# Reshaping a minibinder against a Lachnospiraceae alpha/beta barrel

The target was a stress responsive alpha/beta barrel protein from Lachnospiraceae. Its site was mostly helical, with a few strand and loop residues alongside.

Target sequence: MVKHIVLWKFQEQLDPQQRKEAGEKMREILEPLKEVIPGVISLRIETDSLDGSNRDVMLFGEYESEEALNNYAVHPAHVEAGKYVRSVTCERACFDYQVREG

Starting minibinder, 90 residues: SEFFINGIKIPMYIILYEGNIYIPMILKEEKVIYYINAELEEGESEEELAKEMMEVMMELFEAGAEGFEEVAEEYADEFEFELFDADDFN

Modelled complex:
């Protein structure tokens, strides 16, 4: 199992209402991808950051394997969703890791 | 799916989605993704179309980024082509 964590800031020109709408739309277009893209176990968007956060929105994804994560990244449904994400976000940070066996 | 060209492993995928065949090829060293896609029409063989698309993708790989437009123009009546910076997906 592979985990994929992405953090972004919203673009500076977005006012608070636009940021709220952007987070809601990111959730609407990204979370359903688990139903469309094989090998995706879960997808979650978090938009209500606490004041100490230095990012505004997070994606947390779980995938069956590194191959499944790569397939997700290039799948046309994800590529299309990414166009919107890039139009409202900046300062992307990403951390991917393999779940350790306990 | 794994493919080898001149002994180099090339990650390439065949994706069927919403009536189209997509074949993305990821070149991590060059930080680019090449896409070829086509609509699968009624009565058309998925296997035969995917084979033809993969042959064109091999031409794209041999042409490199510098020759991409020439190959894409040659097949523009049959296929759609896109080249993306791989950093756009990170």
């Amino acid at each position: 199992m592979v985990k994929h964590i992405v953090l972004w800031k919203f673009q500076e020109q977005l006012d608070p209402q636009q940021r709220k709408e952007a987070g809601e739309k990111m959730r609407e277009i990204l979370e359903p991808l688990k139903e469309v893209i094989p090998g995706v176990i879960s997808l979650r968007i978090e938009t209500d950051s606490l004041d100490g956060s230095n990012r505004d929105v997070m994606l947390f994804g779980e995938y069956e394997s590194e191959e499944a994560l790569n397939n997700y990244a290039v799948h046309p449904a994800h590529v299309e969703a990414g166009k919107y994400v890039r139009s409202v976000t900046c300062e992307r940070a990403c951390f991917d890791y393999q779940v350790r066996e306990g | 799916s794994e493919f080898f060209i001149n002994g180099i492993k090339i990650p390439m995928y065949i994706i069927l989605y919403e009536g189209n065949i997509y074949i993305p090829m990821i070149l991590k060293e060059e930080k680019v993704i090449y896409y070829i896609n086509a609509e699968l029409e009624e009565g058309e063989s998925e296997e035969e179309l995917a084979k033809e698309m993969m042959e064109v993708m091999m031409e794209l790989f041999e042409a490199g980024a510098e020759g991409f437009e020439e190959v894409a123009e040659e097949y523009a009546d049959e296929f759609e082509f896109e080249l993306f910076d791989a950093d756009d997906f990170n």

Every structure here was modeled, and every binding verdict was computed rather than measured.

At the start, binder strands 2 to 4 lay across target N70 and V74 to A77, while the binder's C-terminal tail reached target V79, R86 and R92. Each design was made from, and compared with, the best one so far, called the reference. All replacements were in the binder.

## 1. D88N/F89Y/N90S

For D88N/F89Y/N90S, the predicted verdict was neutral, and the starting design stayed. Y89 left target V79 for H4, Y72, A73 and H78, N88 moved from target R86 to R92, and S90 gained backbone hydrogen bonds. The tail seemed to trade one arrangement for a comparable one.

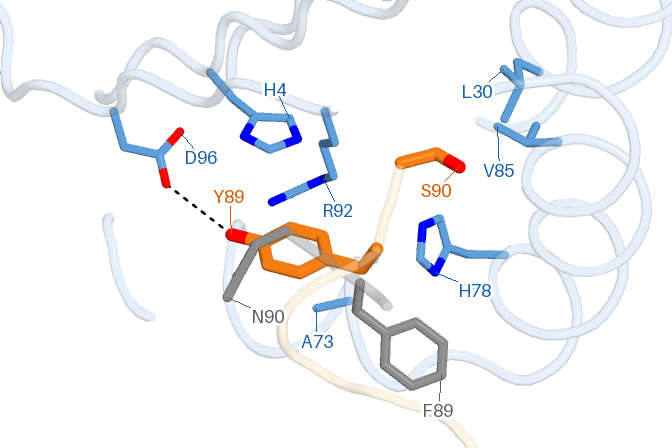
N90S and F89Y near target H4, A73, H78 and R92, with the old binder superposed on the new pose (old side chains gray, new orange, target blue). These views use one predicted model apiece and draw its polar contacts as dashes; a bond that most other predictions lack is treated as absent in the text.

## 2. P11R

Adding P11R was expected to tighten binding, making this the reference. On strand 2, proline had no lasting target contact and arginine only grazed target N70, but binder Y13 gained packing against target V74. Removing proline, which lacks a backbone NH, may have helped the strand.

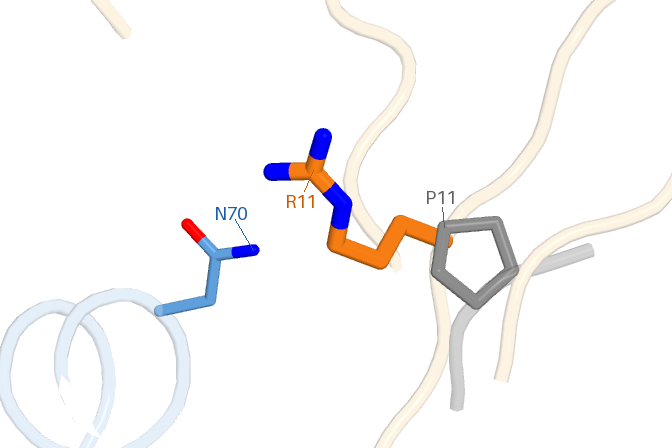
P11R beside target N70.

## 3. P24W/D88E/N90M

The modeled effect of P24W/D88E/N90M was severely detrimental, and the set was dropped. P24 had rested on target V74, with D88 and N90 at target R86 and R92. The variant could not be placed reliably; tryptophan may have been too large, though it was not tested alone.

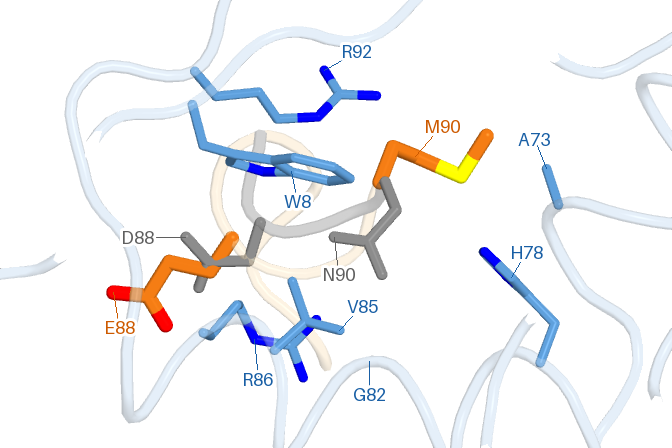
N90M and D88E, overlaid on the earlier pose, near target W8, H78, R86 and R92.

## 4. Y35R

With Y35R, the binder was predicted to bind less avidly, so tyrosine stayed. From strand 4 it had hydrogen-bonded to the backbone of target V74, whereas arginine merely skimmed V74, P76 and V79. Binder E82 also lost its salt bridge to target K83, and new hydrogen bonds from the tail apparently did not compensate.

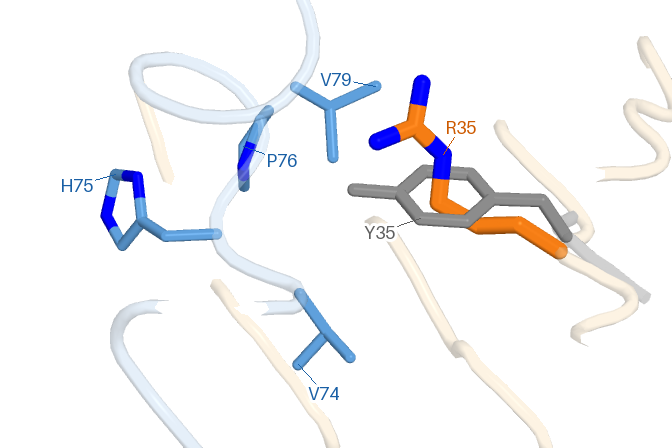
Y35R near target V74, H75, P76 and V79.

## 5. R11F/E82F/F84I/F89L

The set R11F/E82F/F84I/F89L outperformed the reference in the prediction and replaced it. Neither new phenylalanine steadily engaged the target, and the salt bridge to target K83 disappeared. I84 stayed on target V79, while L89 kept only target A73. These contacts did not explain the gain.

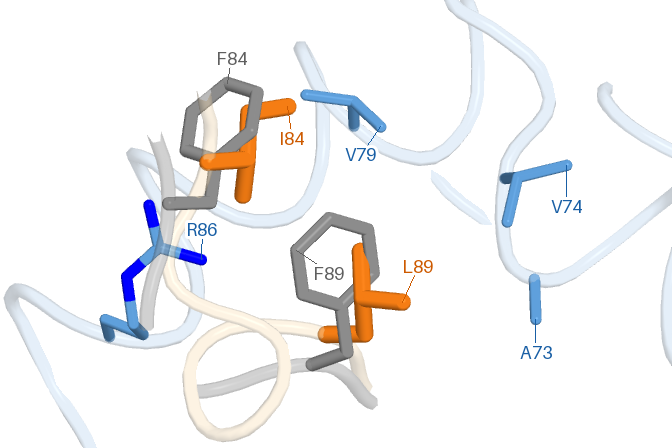
F89L and F84I near target A73 and V79.

## 6. I15V/D88R/N90D

For I15V/D88R/N90D, the computed verdict was strongly unfavorable, and the reference stood. R88 retained target R86, and D90 added hydrogen bonds and a salt bridge to target R92, but the shorter V15 on strand 2 lost target V74. That packing may have mattered more than the tail's gains, although no replacement was isolated.

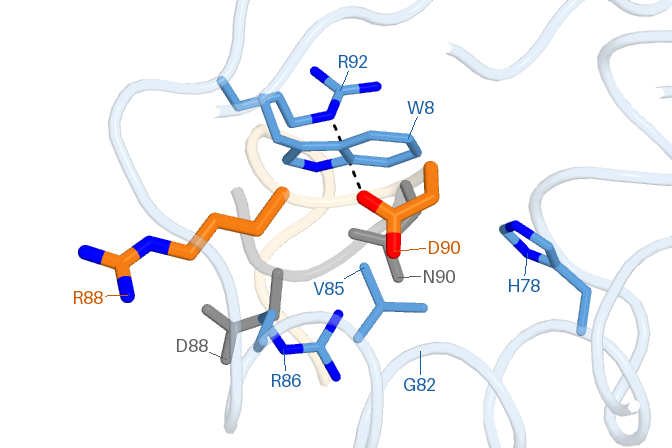
N90D and D88R near target W8, H78, R86 and R92.

## 7. I10V/P24A/I84L/A86I

Adding I10V/P24A/I84L/A86I was predicted to strengthen binding, and all four were carried forward. A24 and L84 kept target V74 and V79 respectively, while V10 and I86 made little or no contact. Binder Y13 gained hydrogen bonds to target E67 and N70, and binder I26 also reached N70. Removing another strand proline perhaps let the sheet settle better.

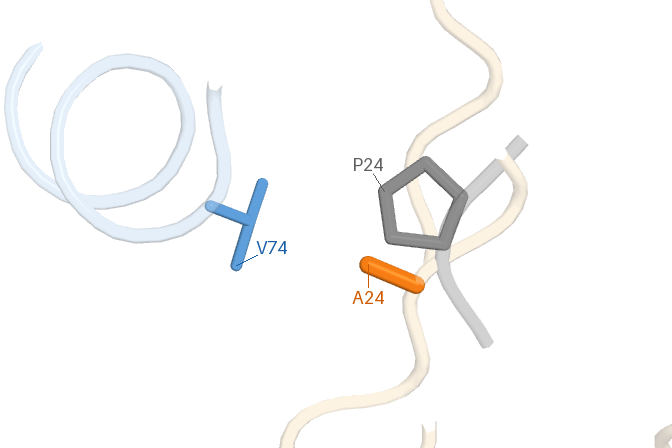
P24A beside target V74.

## 8. A24W/I26T/K28M

The predicted effect of A24W/I26T/K28M was very damaging, and none was kept. A24 and I26 had covered target V74, and K28 had bonded to target E66 and N70. No trustworthy arrangement emerged. Crowding at position 24 was again plausible, as was the loss of hydrophobic surface and charge nearby.

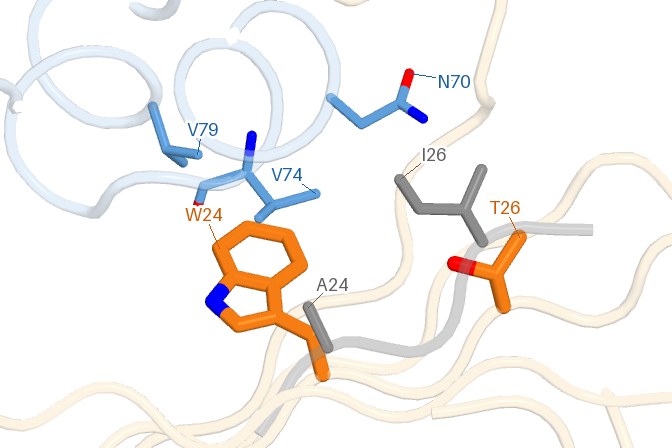
A24W and I26T with target N70, V74 and V79.

## 9. K28R/L84Y/L89F

With K28R/L84Y/L89F, the binder was expected to bind much as before, leaving the reference unchanged. R28 kept the hydrogen bond to target N70 but lost the salt bridge to E66. Y84 only brushed target V79, which F89 now reached, so gains and losses may have cancelled.

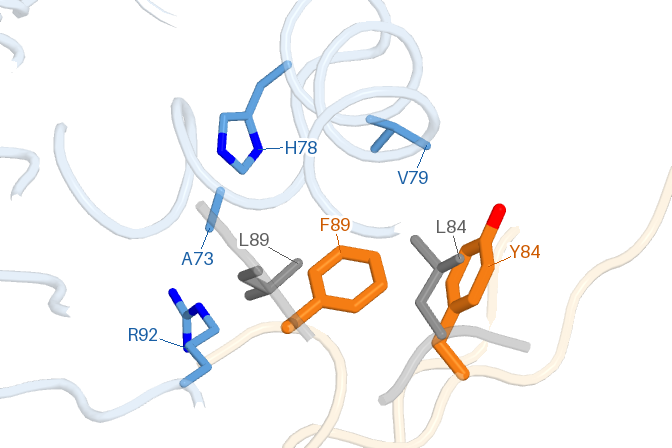
L89F and L84Y near target A73, H78, V79 and R92.

## 10. K31R

K31R came out ahead of the reference in predicted binding and was retained. Neither lysine nor arginine at this strand 4 position made a persistent target contact, so the interface offered no explanation.

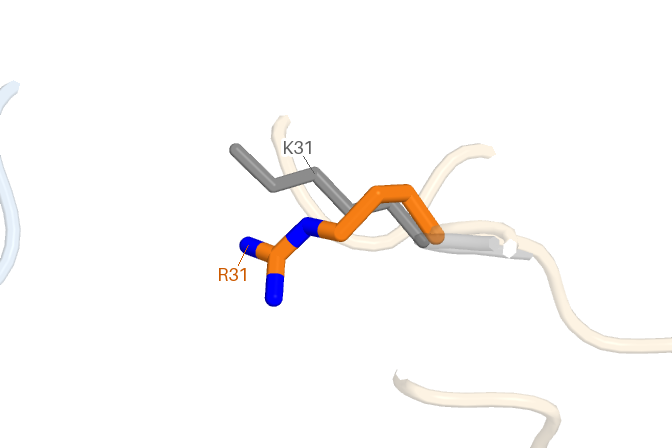
K31R, with no target residue close enough to draw.

## 11. F11Y

For F11Y, the modeled verdict was neutral, and phenylalanine stayed. F11 had lightly touched target E67 and N70, and tyrosine added only a glancing contact with E66. Its hydroxyl apparently found little to do at this polar edge.

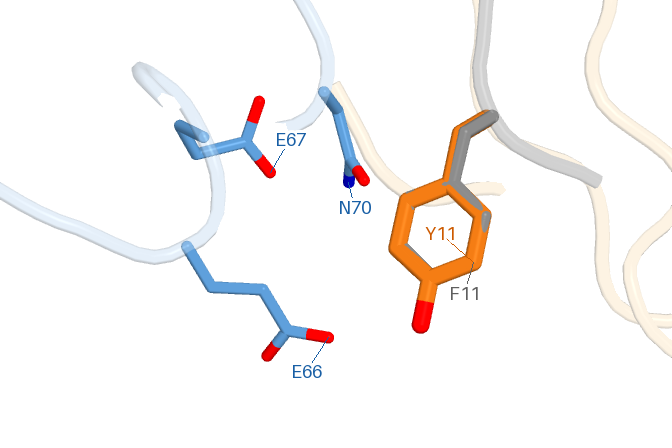
F11Y near target E66, E67 and N70.

## 12. Y13R

Introducing Y13R was predicted to weaken binding, and it was discarded. Tyrosine had hydrogen-bonded to target E67 and N70 while lying against both, plus N71 and V74. Arginine formed a salt bridge to target E67 but gave up N70, and binder S1 lost its bond to E67. Complementary charge seemed a poor exchange for a ring that both packed and hydrogen-bonded.

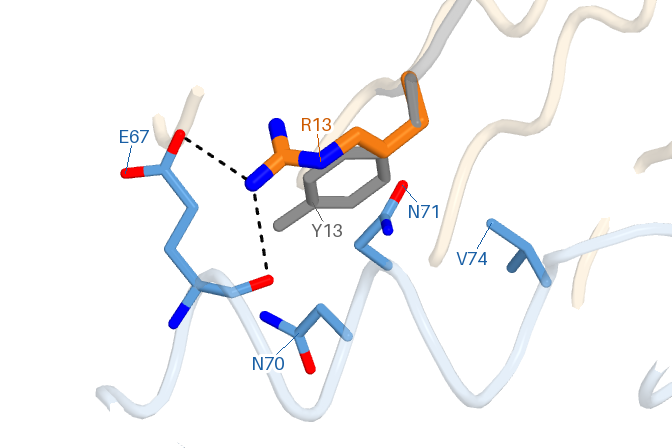
Y13R among target E67, N70, N71 and V74.

## 13. I15Y/Y22R/K28R/L84E

The computed effect of I15Y/Y22R/K28R/L84E was detrimental, so the reference held. Y15 added hydrogen bonds to target N71, and E84 a salt bridge to target R86. However, R22 loosened the packing on target P76, R28 lost target E66, and binder Y35 lost its hydrogen bond to target V74. The new polar contacts probably could not cover those losses.

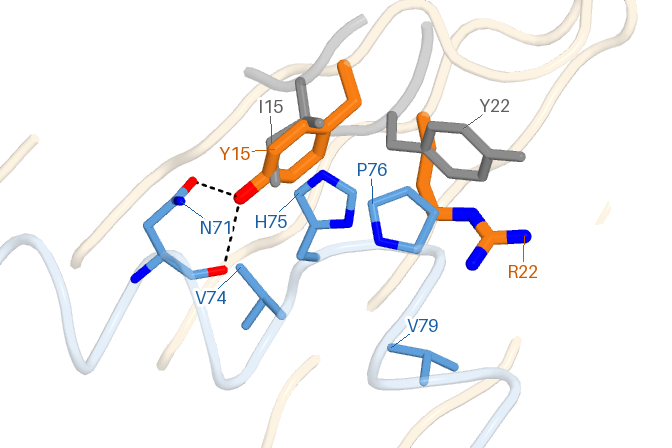
I15Y and Y22R near target N71, V74, H75 and P76.

## 14. F4I/Y13R/K28R/L89F

With F4I/Y13R/K28R/L89F, the binder was predicted to bind far less avidly, and the set was rejected. Position 4 stayed off the interface and F89 gained packing, but R28 again lost target E66. R13 bonded to target E67 and N71 with none of tyrosine's packing. Given design 12, Y13R likely accounted for part of the decline.

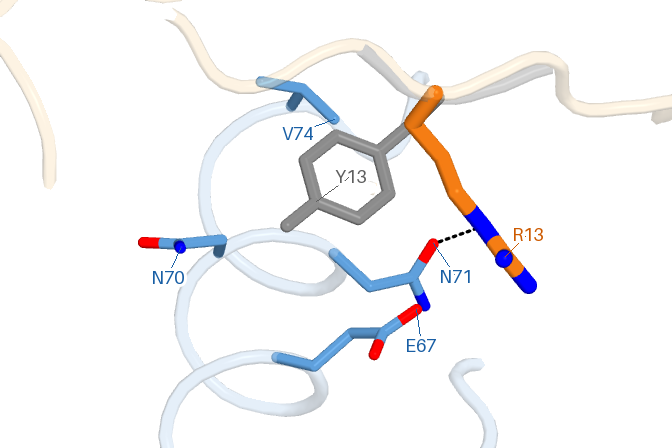
Y13R with target E67, N70, N71 and V74.

## 15. E2S/K28Y/L84F

The set E2S/K28Y/L84F surpassed the reference in modeled binding and took its place. Y28, in a loop, gave up the salt bridge to target E66 but packed against N70 while keeping that hydrogen bond. S2 still grazed target E67, and F84 stayed on target V79. The ring at 28 was a plausible contributor, though not separately tested.

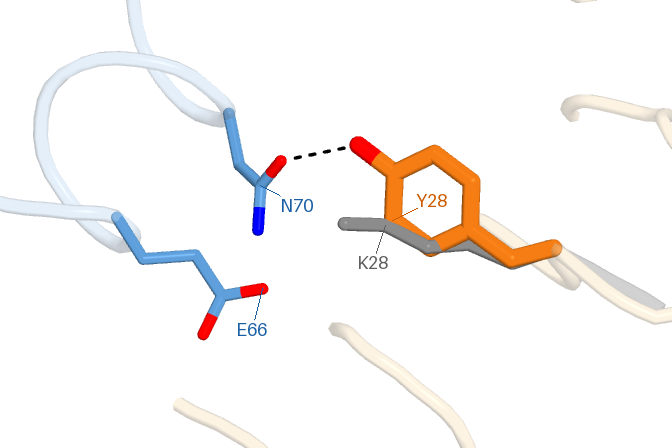
K28Y beside target E66 and N70.

## 16. S2Y/A24W/Y28N

For S2Y/A24W/Y28N, the predicted verdict was sharply unfavorable, and nothing was kept. A24 had sat against target V74 and Y28 against target N70, but the variant had no dependable placement. Every design containing W24 behaved this way despite different accompanying replacements, suggesting too little room for an indole.

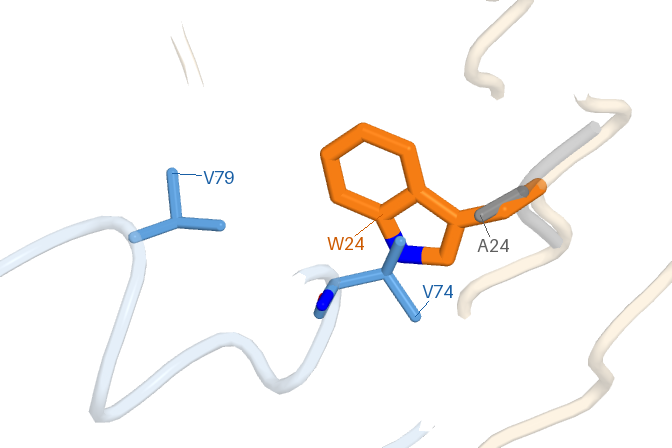
A24W with target V74 and V79.

## 17. I5F/I26V/Y28R/L89F

Adding I5F/I26V/Y28R/L89F was expected to make binding much weaker, and the reference remained. Position 5 had no stable target contact, and F89 gained target A73 and H78. R28 bridged to target E66, but both it and V26 lost N70, and V26 scarcely reached target V74. Thinner packing over that helix was the likeliest cause.

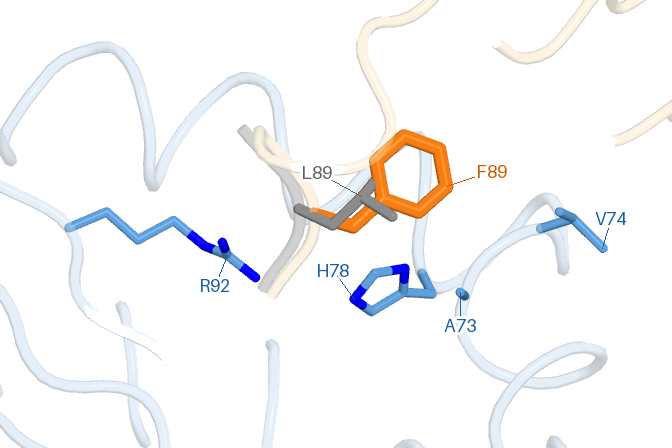
L89F near target A73, V74, H78 and R92.

## The resulting binder and what the target wants

Design 15 was the best overall, with a confidently modeled interface and predicted binding far better than the start. It carried E2S/I10V/P11F/P24A/K28Y/K31R/E82F/A86I/F89L, position 84 having returned to phenylalanine.

Final sequence: SSFFINGIKVFMYIILYEGNIYIAMILYEERVIYYINAELEEGESEEELAKEMMEVMMELFEAGAEGFEEVAEEYADEFEFFLFDIDDLN

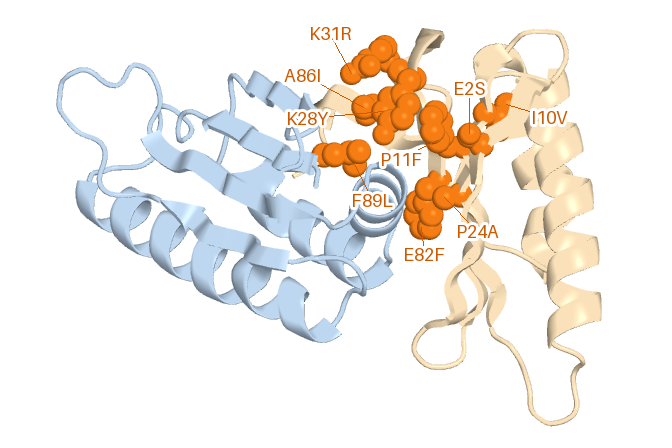
The final complex, with the target pale blue, the binder pale orange and side chains changed from the start as orange spheres.

The predictions favored a closely fitting hydrophobic and aromatic sheet over target V74, H75 and P76. On the binder, that meant isoleucines at 15, 26 and 33, tyrosines at 17 and 22, and a small residue at 24, although 17 and 33 were never varied. They also favored tyrosines that combined packing with hydrogen bonding: Y13 at target E67 and N70, Y35 at target V74 and, less certainly, Y28 at target N70. Binder position 84 accepted several hydrophobic side chains against target V79. The tail held target H4, H78 and R92 largely through backbone hydrogen bonds, but extra contacts there brought no consistent predicted gain.

The predictions argued against tryptophan at binder position 24, arginine at 13 or 35 and, from combined replacements only, shorter side chains at 15 or 26. Designs that gained a salt bridge while giving up the sheet's packing were repeatedly predicted to bind worse.